Designing a minibinder against an alpha/beta hydrolase fold

The target is an alpha/beta hydrolase fold protein from the Terrabacteria group, possibly a single domain of it: MERHFFEANGVKLSYLDFGGPSTRTLVALHGHFGTATTFADLARGLPEWRVVALDQRGHGWSDHVAEEAYGRDNYVQDLQIFIEAELGGSPVVLLGHSLGGVNAYQLAARKPALVRAMIIEDIGAEIHDDQSWLKKLPSRVPTLRELQQTLENLLRPGAFSYFGDWV

The starting design is a minibinder of 86 residues: EVKEFVFYVTEDGMELSDGSVIRIDDNKDISSGEPEIDPFPSDDDEVLFTISLFIPDDDDVKLSDFLPILKLVAKLSLEEYRKIYG

The two are predicted to dock like this:
Amino acid sequence: MERHFFEANGVKLSYLDFGGPSTRTLVALHGHFGTATTFADLARGLPEWRVVALDQRGHGWSDHVAEEAYGRDNYVQDLQIFIEAELGGSPVVLLGHSLGGVNAYQLAARKPALVRAMIIEDIGAEIHDDQSWLKKLPSRVPTLRELQQTLENLLRPGAFSYFGDWV
Amino acid sequence: EVKEFVFYVTEDGMELSDGSVIRIDDNKDISSGEPEIDPFPSDDDEVLFTISLFIPDDDDVKLSDFLPILKLVAKLSLEEYRKIYG
């Protein structure tokens, strides 16, 4: 595990490189209250993957910025620069937890050539800072469409429609 | 073109939306990339959270390539969920 730093639009950002084969890179994105260190256990369980975890702006060892600079475009541009400039621009697999999932969705929509695949977990819980919405999911969800509609109704309109833009 | 796979995580495991079951505890390993096919366990199983996999509609990228990651994410997230709600 090695800590690295790079700049994105004048902001100093940090990431952890947990090592592994560079041909299979997983970029892990923490949630609103997380940091890159959240993924240490995941990286230990994936020795066949190079896991890199970004401290997103305002988190962990990355710079804090003015309040108006925490917009979605800022997070997504940071991630784009990370993959293109710091990691060399080859397509990566994104893993996004909540806030990190929304940022991953947005990057995939804007720059699909950078994203080989995407894994999104529980993206709405941190938006509300309230995890009670998990108890509102049906006890059984019979189809992908029904679940997607359920999550979109609980989170925000259009949260999952971004993936249609890959086409 | 994007293929979407949604996994419903319960106390007992991870179910693909077509009713396939993938066990995520330490009792069984299905690392071959093929999910175990079981009858849908019951209408009473509580879905605690979901994990969505999005891959391009491309012969070079398969669900089985990601099963080890998906199982581990589910396991670690279930452990964290239990800390919050247990």

The site begins with a strand pairing. On the binder's fourth strand, Thr50, Ser52 and Phe54 form backbone hydrogen bonds with the target's Asp122, Ile120 and Met118. Beside this, the binder's helix lays Phe66, Ile69, Leu70, Leu72, Val73 and Leu76 against a largely hydrophobic target surface that includes Leu42, Leu46, Trp49, Val93, Leu95 and Ile119, while binder Ser77 hydrogen-bonds to target Glu121.

Every structure and every effect on binding here comes from computation, not experiment. Each mutant is built on the best design so far, the incumbent, and compared with it.

We begin with p.Ile69Met/p.Leu72Tyr, which is predicted to bind far worse. Both changes are in the helix. Met69 keeps isoleucine's partners on the target, Leu46, Trp49 and Ile119, and also reaches Leu26. Tyr72 hydrogen-bonds to the backbone of target Asp41 but gives up Leu46. The binder shifts, and its Val73 leaves target Leu95. Longer side chains may keep the helix from seating properly.

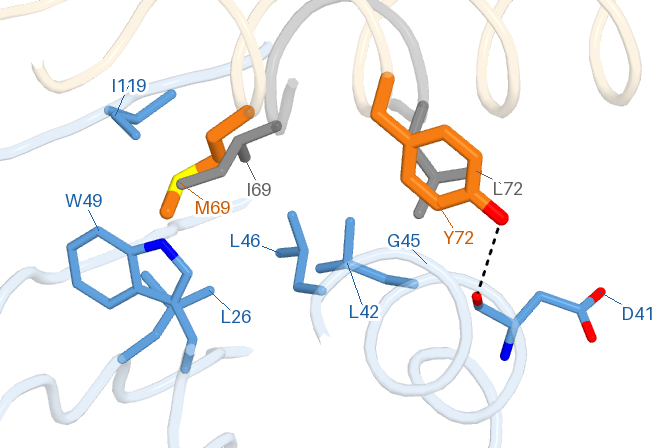
Changes p.Ile69Met/p.Leu72Tyr near target Leu42, Leu46 and Trp49, with old side chains gray, new ones orange and target residues blue. The close-ups each come from a single predicted structure, whose polar contacts are dashed; some don't hold up in repeat predictions, and the text doesn't count them.

The mutant p.Ser52Thr/p.Ile69Val ranks about the same as the incumbent. Thr52 retains the backbone bond to target Ile120, and Val69, one carbon smaller than isoleucine, meets the same hydrophobic partners. The pose adjusts, bringing binder Phe66 against target Trp49. These conservative changes seem to leave the essentials intact.

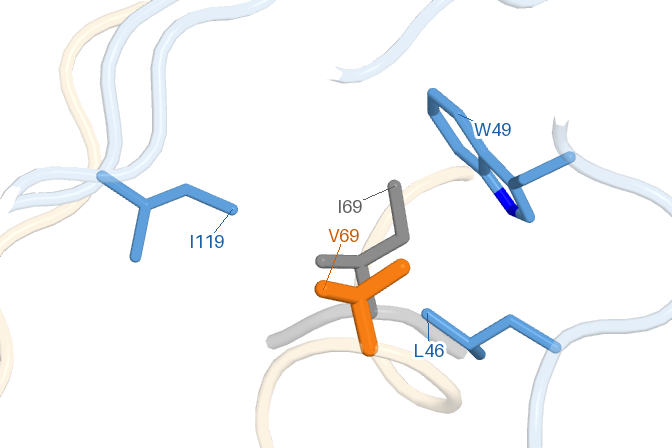
Change p.Ile69Val beside target Leu46, Trp49 and Ile119.

With p.Ile69Asp/p.Val73Phe, predicted affinity decreases sharply. The complex cannot be modelled reliably, so we can reason only from the old contacts. Aspartate would put a charge among the target's Leu46, Trp49 and Ile119, and phenylalanine would put a large ring where valine meets target Leu95. Either could be costly.

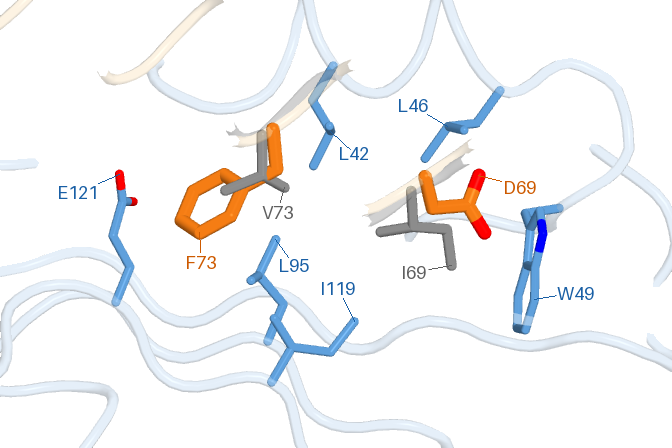
Changes p.Ile69Asp/p.Val73Phe, overlaid on the incumbent's pose, near target Leu46, Trp49, Leu95 and Ile119.

Next comes p.Glu1Val/p.Phe5Val/p.Val47Thr, which ranks lower. Binder positions 1 and 5 have no lasting contact with the target before or after, and the loop residue at 47 loses only a faint touch on target Leu134. The pose moves, but the contacts do not explain the decline.

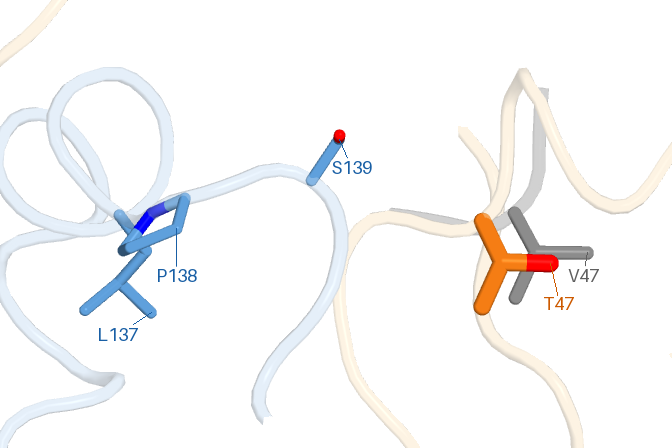
Change p.Val47Thr with target Leu137, Pro138 and Ser139.

For p.Asp43Gln/p.Glu46Asp/p.Phe54Tyr, predicted affinity is essentially unchanged. Both loop positions stay clear of the target. On the pairing strand, Tyr54 preserves the backbone bond to target Met118 and the ring contacts with Met118 and Ile120, adding Tyr105 as the pose shifts. There appears to be room for a hydroxyl, with no evident reward.

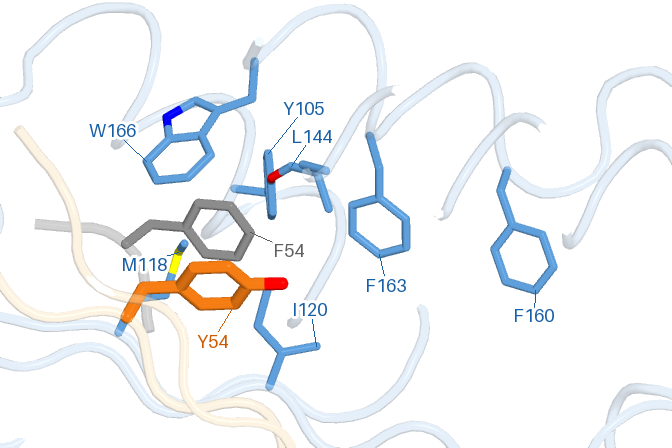
Change p.Phe54Tyr among target Tyr105, Met118 and Ile120.

The mutant p.Phe5Leu/p.Ile51Val/p.Leu53Pro is predicted to bind much worse. Leu5 only grazes target Ser139, and Val51 is as marginal a contact as isoleucine was. Leu53 lay against target Ile119, which Pro53 merely brushes. Proline lacks an amide hydrogen and fits poorly within a sheet, so a distorted pairing strand is a reasonable suspicion. New contacts in the shifted pose, from binder Val61 and Phe66 to target Arg116 and Trp49, do not compensate.

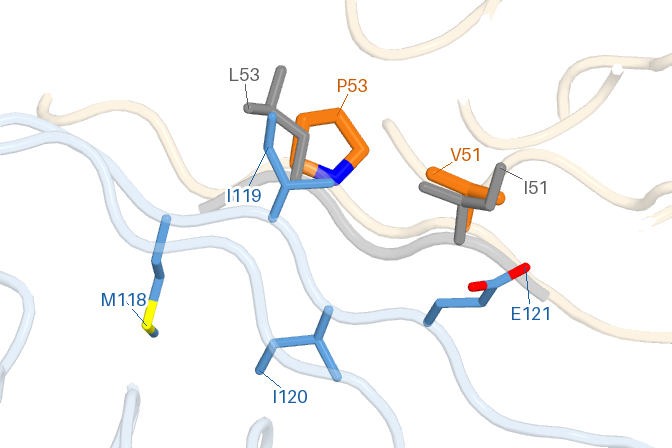
Changes p.Ile51Val/p.Leu53Pro along target Met118 to Glu121, with the incumbent overlaid on the new pose.

With p.Glu1Met/p.Phe40Asp, the ranking holds about level. Neither loop position engages the target steadily in either form, which probably explains why removing one charge and introducing another matters so little.

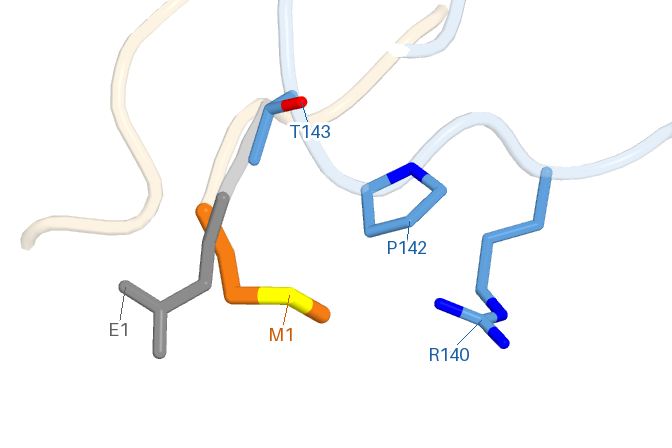
Change p.Glu1Met near target Arg140, Pro142 and Thr143, with the incumbent overlaid on the new pose.

Predicted affinity decreases for p.Glu1Phe/p.Phe54Leu/p.Phe66Leu. The previously unengaged first residue now lies against target Ala108, Val115 and Met118. Leu54 keeps its backbone bond but trades target Ile120 for Leu147, and Leu66 trades target Ala117 for Trp49. The binder moves, picking up target Arg116 and Leu26 while its Leu53 loses Ile119. The added hydrophobic contacts may come at the expense of the central fit.

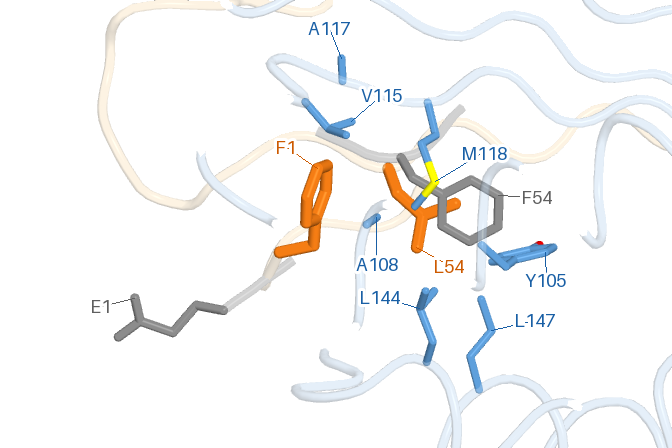
Changes p.Phe54Leu/p.Glu1Phe near target Ala108, Val115, Met118 and Leu147, with the incumbent overlaid on the new pose.

The mutant p.Phe54Val/p.Ile69Val is predicted to bind about as well as the incumbent. Val54 no longer reaches target Ile120, but keeps both its backbone bond and its side-chain contact with Met118. Val69 retains its partners, and binder Phe66 again settles against target Trp49. An aromatic ring at 54 therefore looks dispensable.

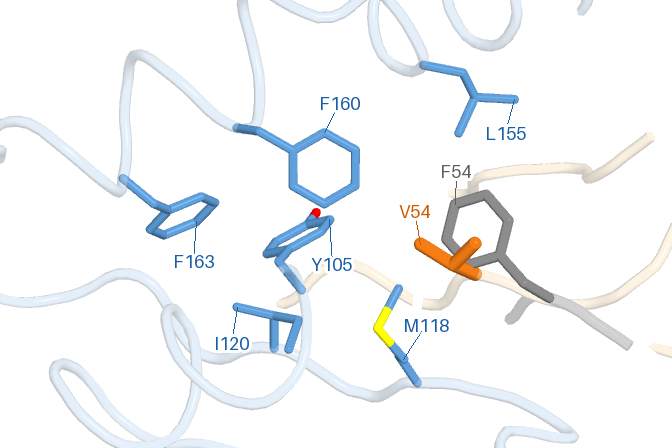
Change p.Phe54Val with target Tyr105, Met118 and Ile120.

Now p.Ser52Thr/p.Leu70Glu, which ranks higher and becomes the incumbent. Thr52 keeps the backbone bond to target Ile120, and Glu70 lies against target Ile119 as leucine did, presumably using its methylene groups. The gains appear elsewhere as the pose shifts. Binder Leu48 extends the pairing with a backbone bond to target Gly124, while binder Phe66 and Val73 meet target Trp49 and Glu121. Threonine favors strands, but it brought no gain alongside Val69, so neither change can take sole credit. Both are carried forward.

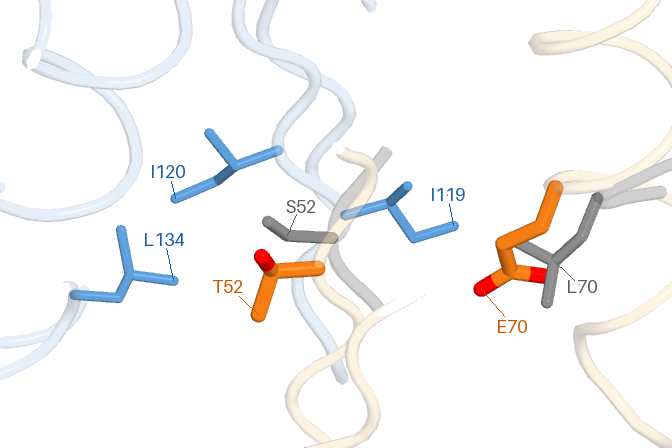
Changes p.Ser52Thr/p.Leu70Glu near target Ile119, Ile120 and Leu134, with the preceding design overlaid on the new pose.

On this background, p.Val6Pro/p.Asp59Glu is predicted to bind far worse, and no dependable complex emerges. Val6, in the binder's first strand, rested against target Gln131, whereas Asp59 is a loop residue without a stable partner. Proline disrupting a strand is the likelier cause, though that remains an inference.

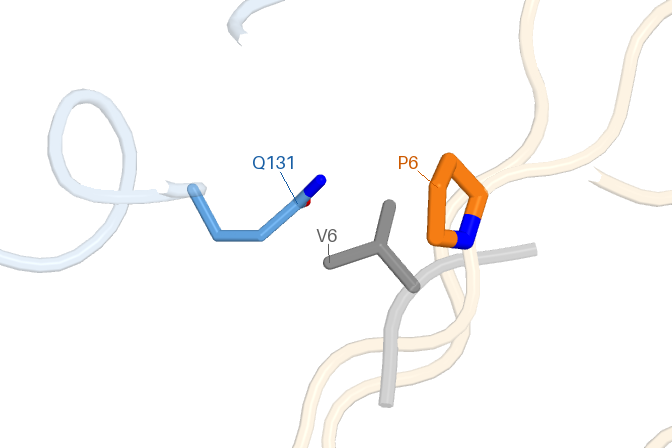
Change p.Val6Pro, overlaid on the incumbent's pose, beside target Gln131.

The mutant p.Ser17Lys/p.Ile69Val ranks far lower. Loop position 17 makes no sustained contact as serine or lysine, and Val69 still meets target Leu46, Trp49 and Ile119. The pose shifts, but these contacts offer no explanation for so large a drop.

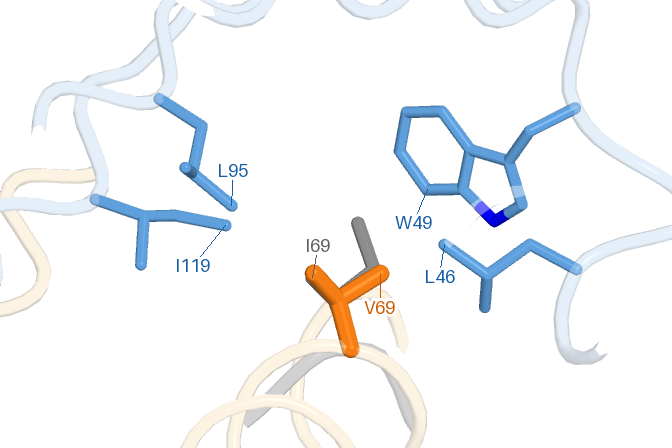
Change p.Ile69Val among target Leu46, Trp49, Leu95 and Ile119.

With p.Val47Ile/p.Phe54Ile, predicted affinity stays roughly where it was. Valine at 47 only skimmed target Gly124 and Ala125, and in the shifted pose Ile47 forms a backbone bond to Ala125. Ile54 reproduces the incumbent's contacts with target Tyr105 and Met118. An extra hydrogen bond in a model need not improve its ranking.

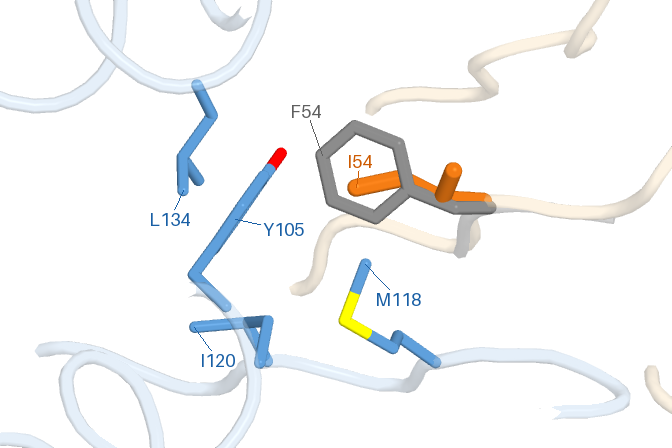
Change p.Phe54Ile with target Tyr105, Met118, Ile120 and Leu134.

For p.Val2Ile/p.Glu4Ile/p.Ser17Lys, predicted affinity increases, and all three changes pass into a new incumbent. The binder's first strand now pairs with a target loop. Position 2, formerly unengaged, forms a backbone bond to target Val141 and nestles against Val141, Thr143 and Leu144. Position 4 exchanges a salt bridge with target Lys135 for a backbone bond to Ser139 and side-chain contacts with Leu137, Ser139 and Val141. Isoleucine suits this role, being both hydrophobic and strand-favoring.

Lys17, where serine had no partner, hydrogen-bonds to the backbone of target Leu134, Lys135 and Leu137. Binder Glu1 joins in, with a salt bridge to target Arg140 and a backbone bond to Pro142. The shift costs the binder its Leu48 bond to target Gly124 and its Phe49 contact with target Glu121. Since Lys17 found no partner in the earlier mutant, its role plausibly depends on the remodelled strand.

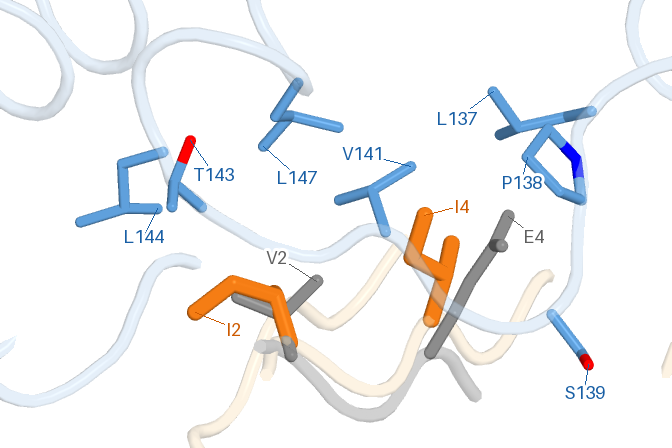
Changes p.Glu4Ile/p.Val2Ile along target Leu137, Ser139, Val141, Thr143 and Leu144, with the preceding design overlaid on the new pose.

The mutant p.Lys17Ile/p.Leu48Asn/p.Phe54Tyr ranks much lower, and its placement on the target is too uncertain to interpret. Isoleucine cannot supply lysine's side-chain hydrogen bonds to the target backbone. Leu48 had only a glancing contact with target Ile127, though asparagine could weaken the strand. Tyr54 was tolerated earlier, but in a different pose. Losing Lys17 is a plausible cause that this mutant does not isolate.

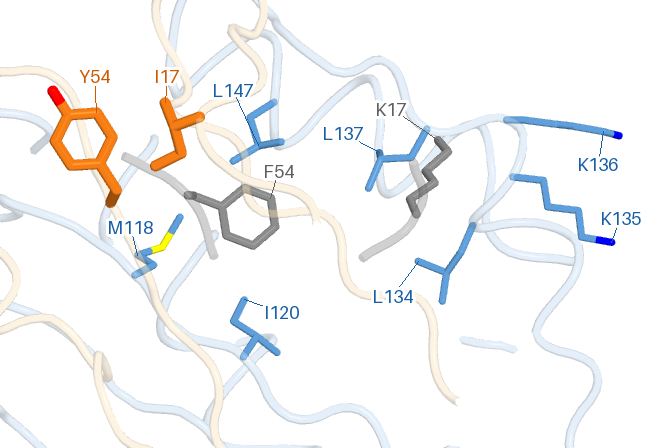
Changes p.Phe54Tyr/p.Lys17Ile, overlaid on the incumbent's pose, near target Met118, Ile120, Leu134, Lys135 and Leu137.

Then p.Leu53Val/p.Asp65Glu/p.Leu76Val is predicted to bind worse. Val53 still meets target Ile119, and Glu65 forms a salt bridge with target Arg116, where aspartate only skimmed Arg24 and Trp49. Val76, however, loses leucine's hold on target Asp41 and Leu42. That lost reach along the helix may outweigh both the salt bridge and new contacts from binder Pro56 and Val73 to target Arg116 and Leu42.

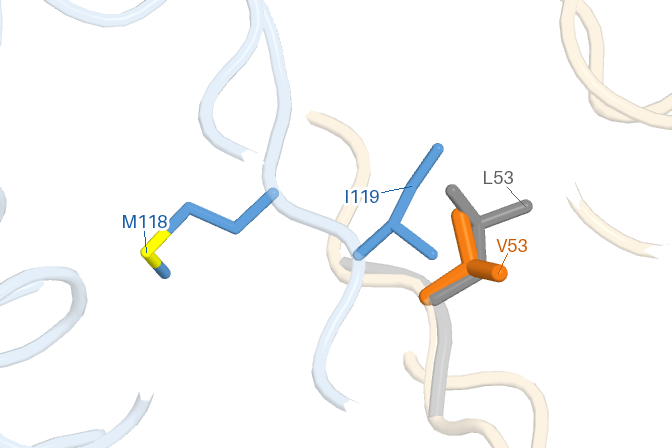
Change p.Leu53Val beside target Met118 and Ile119.

The mutant p.Tyr8Phe/p.Ile69Val/p.Glu70Ile ranks about level with the incumbent. Each position keeps its target partners: Leu134 for Phe8, the Leu46, Trp49 and Ile119 patch for Val69, and Ile119 for Ile70. Binder Phe49 and Val73 gain target Glu121 and Leu42, while binder Lys17 loses its bonds to target Leu134 and Lys135. The charge at 70 appears unnecessary in this setting.

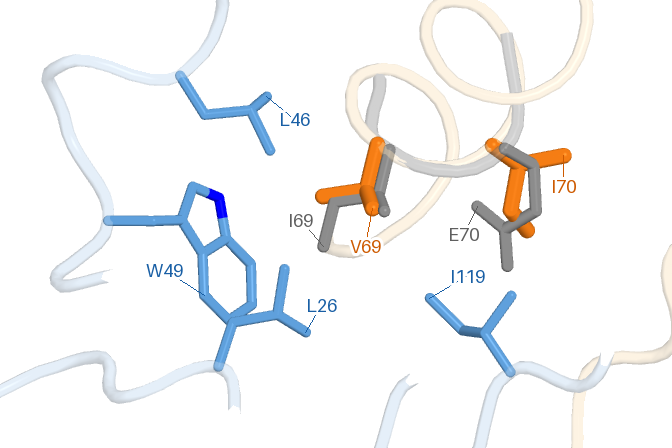
Changes p.Ile69Val/p.Glu70Ile with target Leu26, Leu46, Trp49 and Ile119.

The best design overall is therefore p.Val2Ile/p.Glu4Ile/p.Ser17Lys/p.Ser52Thr/p.Leu70Glu. It is predicted to bind far better than the start, and its interface is modelled with confidence. Its sequence is: EIKIFVFYVTEDGMELKDGSVIRIDDNKDISSGEPEIDPFPSDDDEVLFTITLFIPDDDDVKLSDFLPIEKLVAKLSLEEYRKIYG

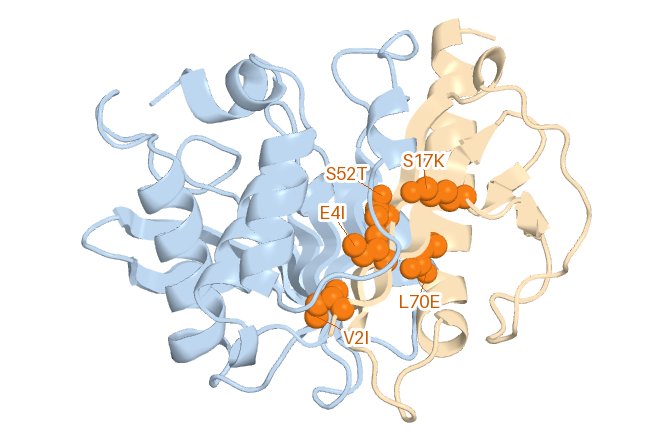
The whole final complex, with the target pale blue, the binder pale orange and side chains that differ from the start as orange spheres.

What does this target want from a binder? The predictions favor two paired strands and a hydrophobic helix face. Binder residues 50 to 54 should follow target Met118 to Asp122, with a hydrophobic side chain at 53 and another at 54, where size is fairly flexible. The first strand should follow target Leu137 to Leu144, with branched hydrophobes at 2 and 4. Alongside them, the best model has binder Lys17 donating hydrogen bonds to the target backbone and binder Glu1 facing target Arg140.

On the helix, the predictions favor keeping Phe66, compact aliphatic residues at 69 and 73, and leucine at 72 and 76, while position 70 accepts either glutamate or a hydrophobe. They argue against proline in either strand, charge at 69, added bulk on the helix face and a shorter side chain at 76. Because these changes all came in combinations, the advice applies more firmly to the pattern than to any single residue.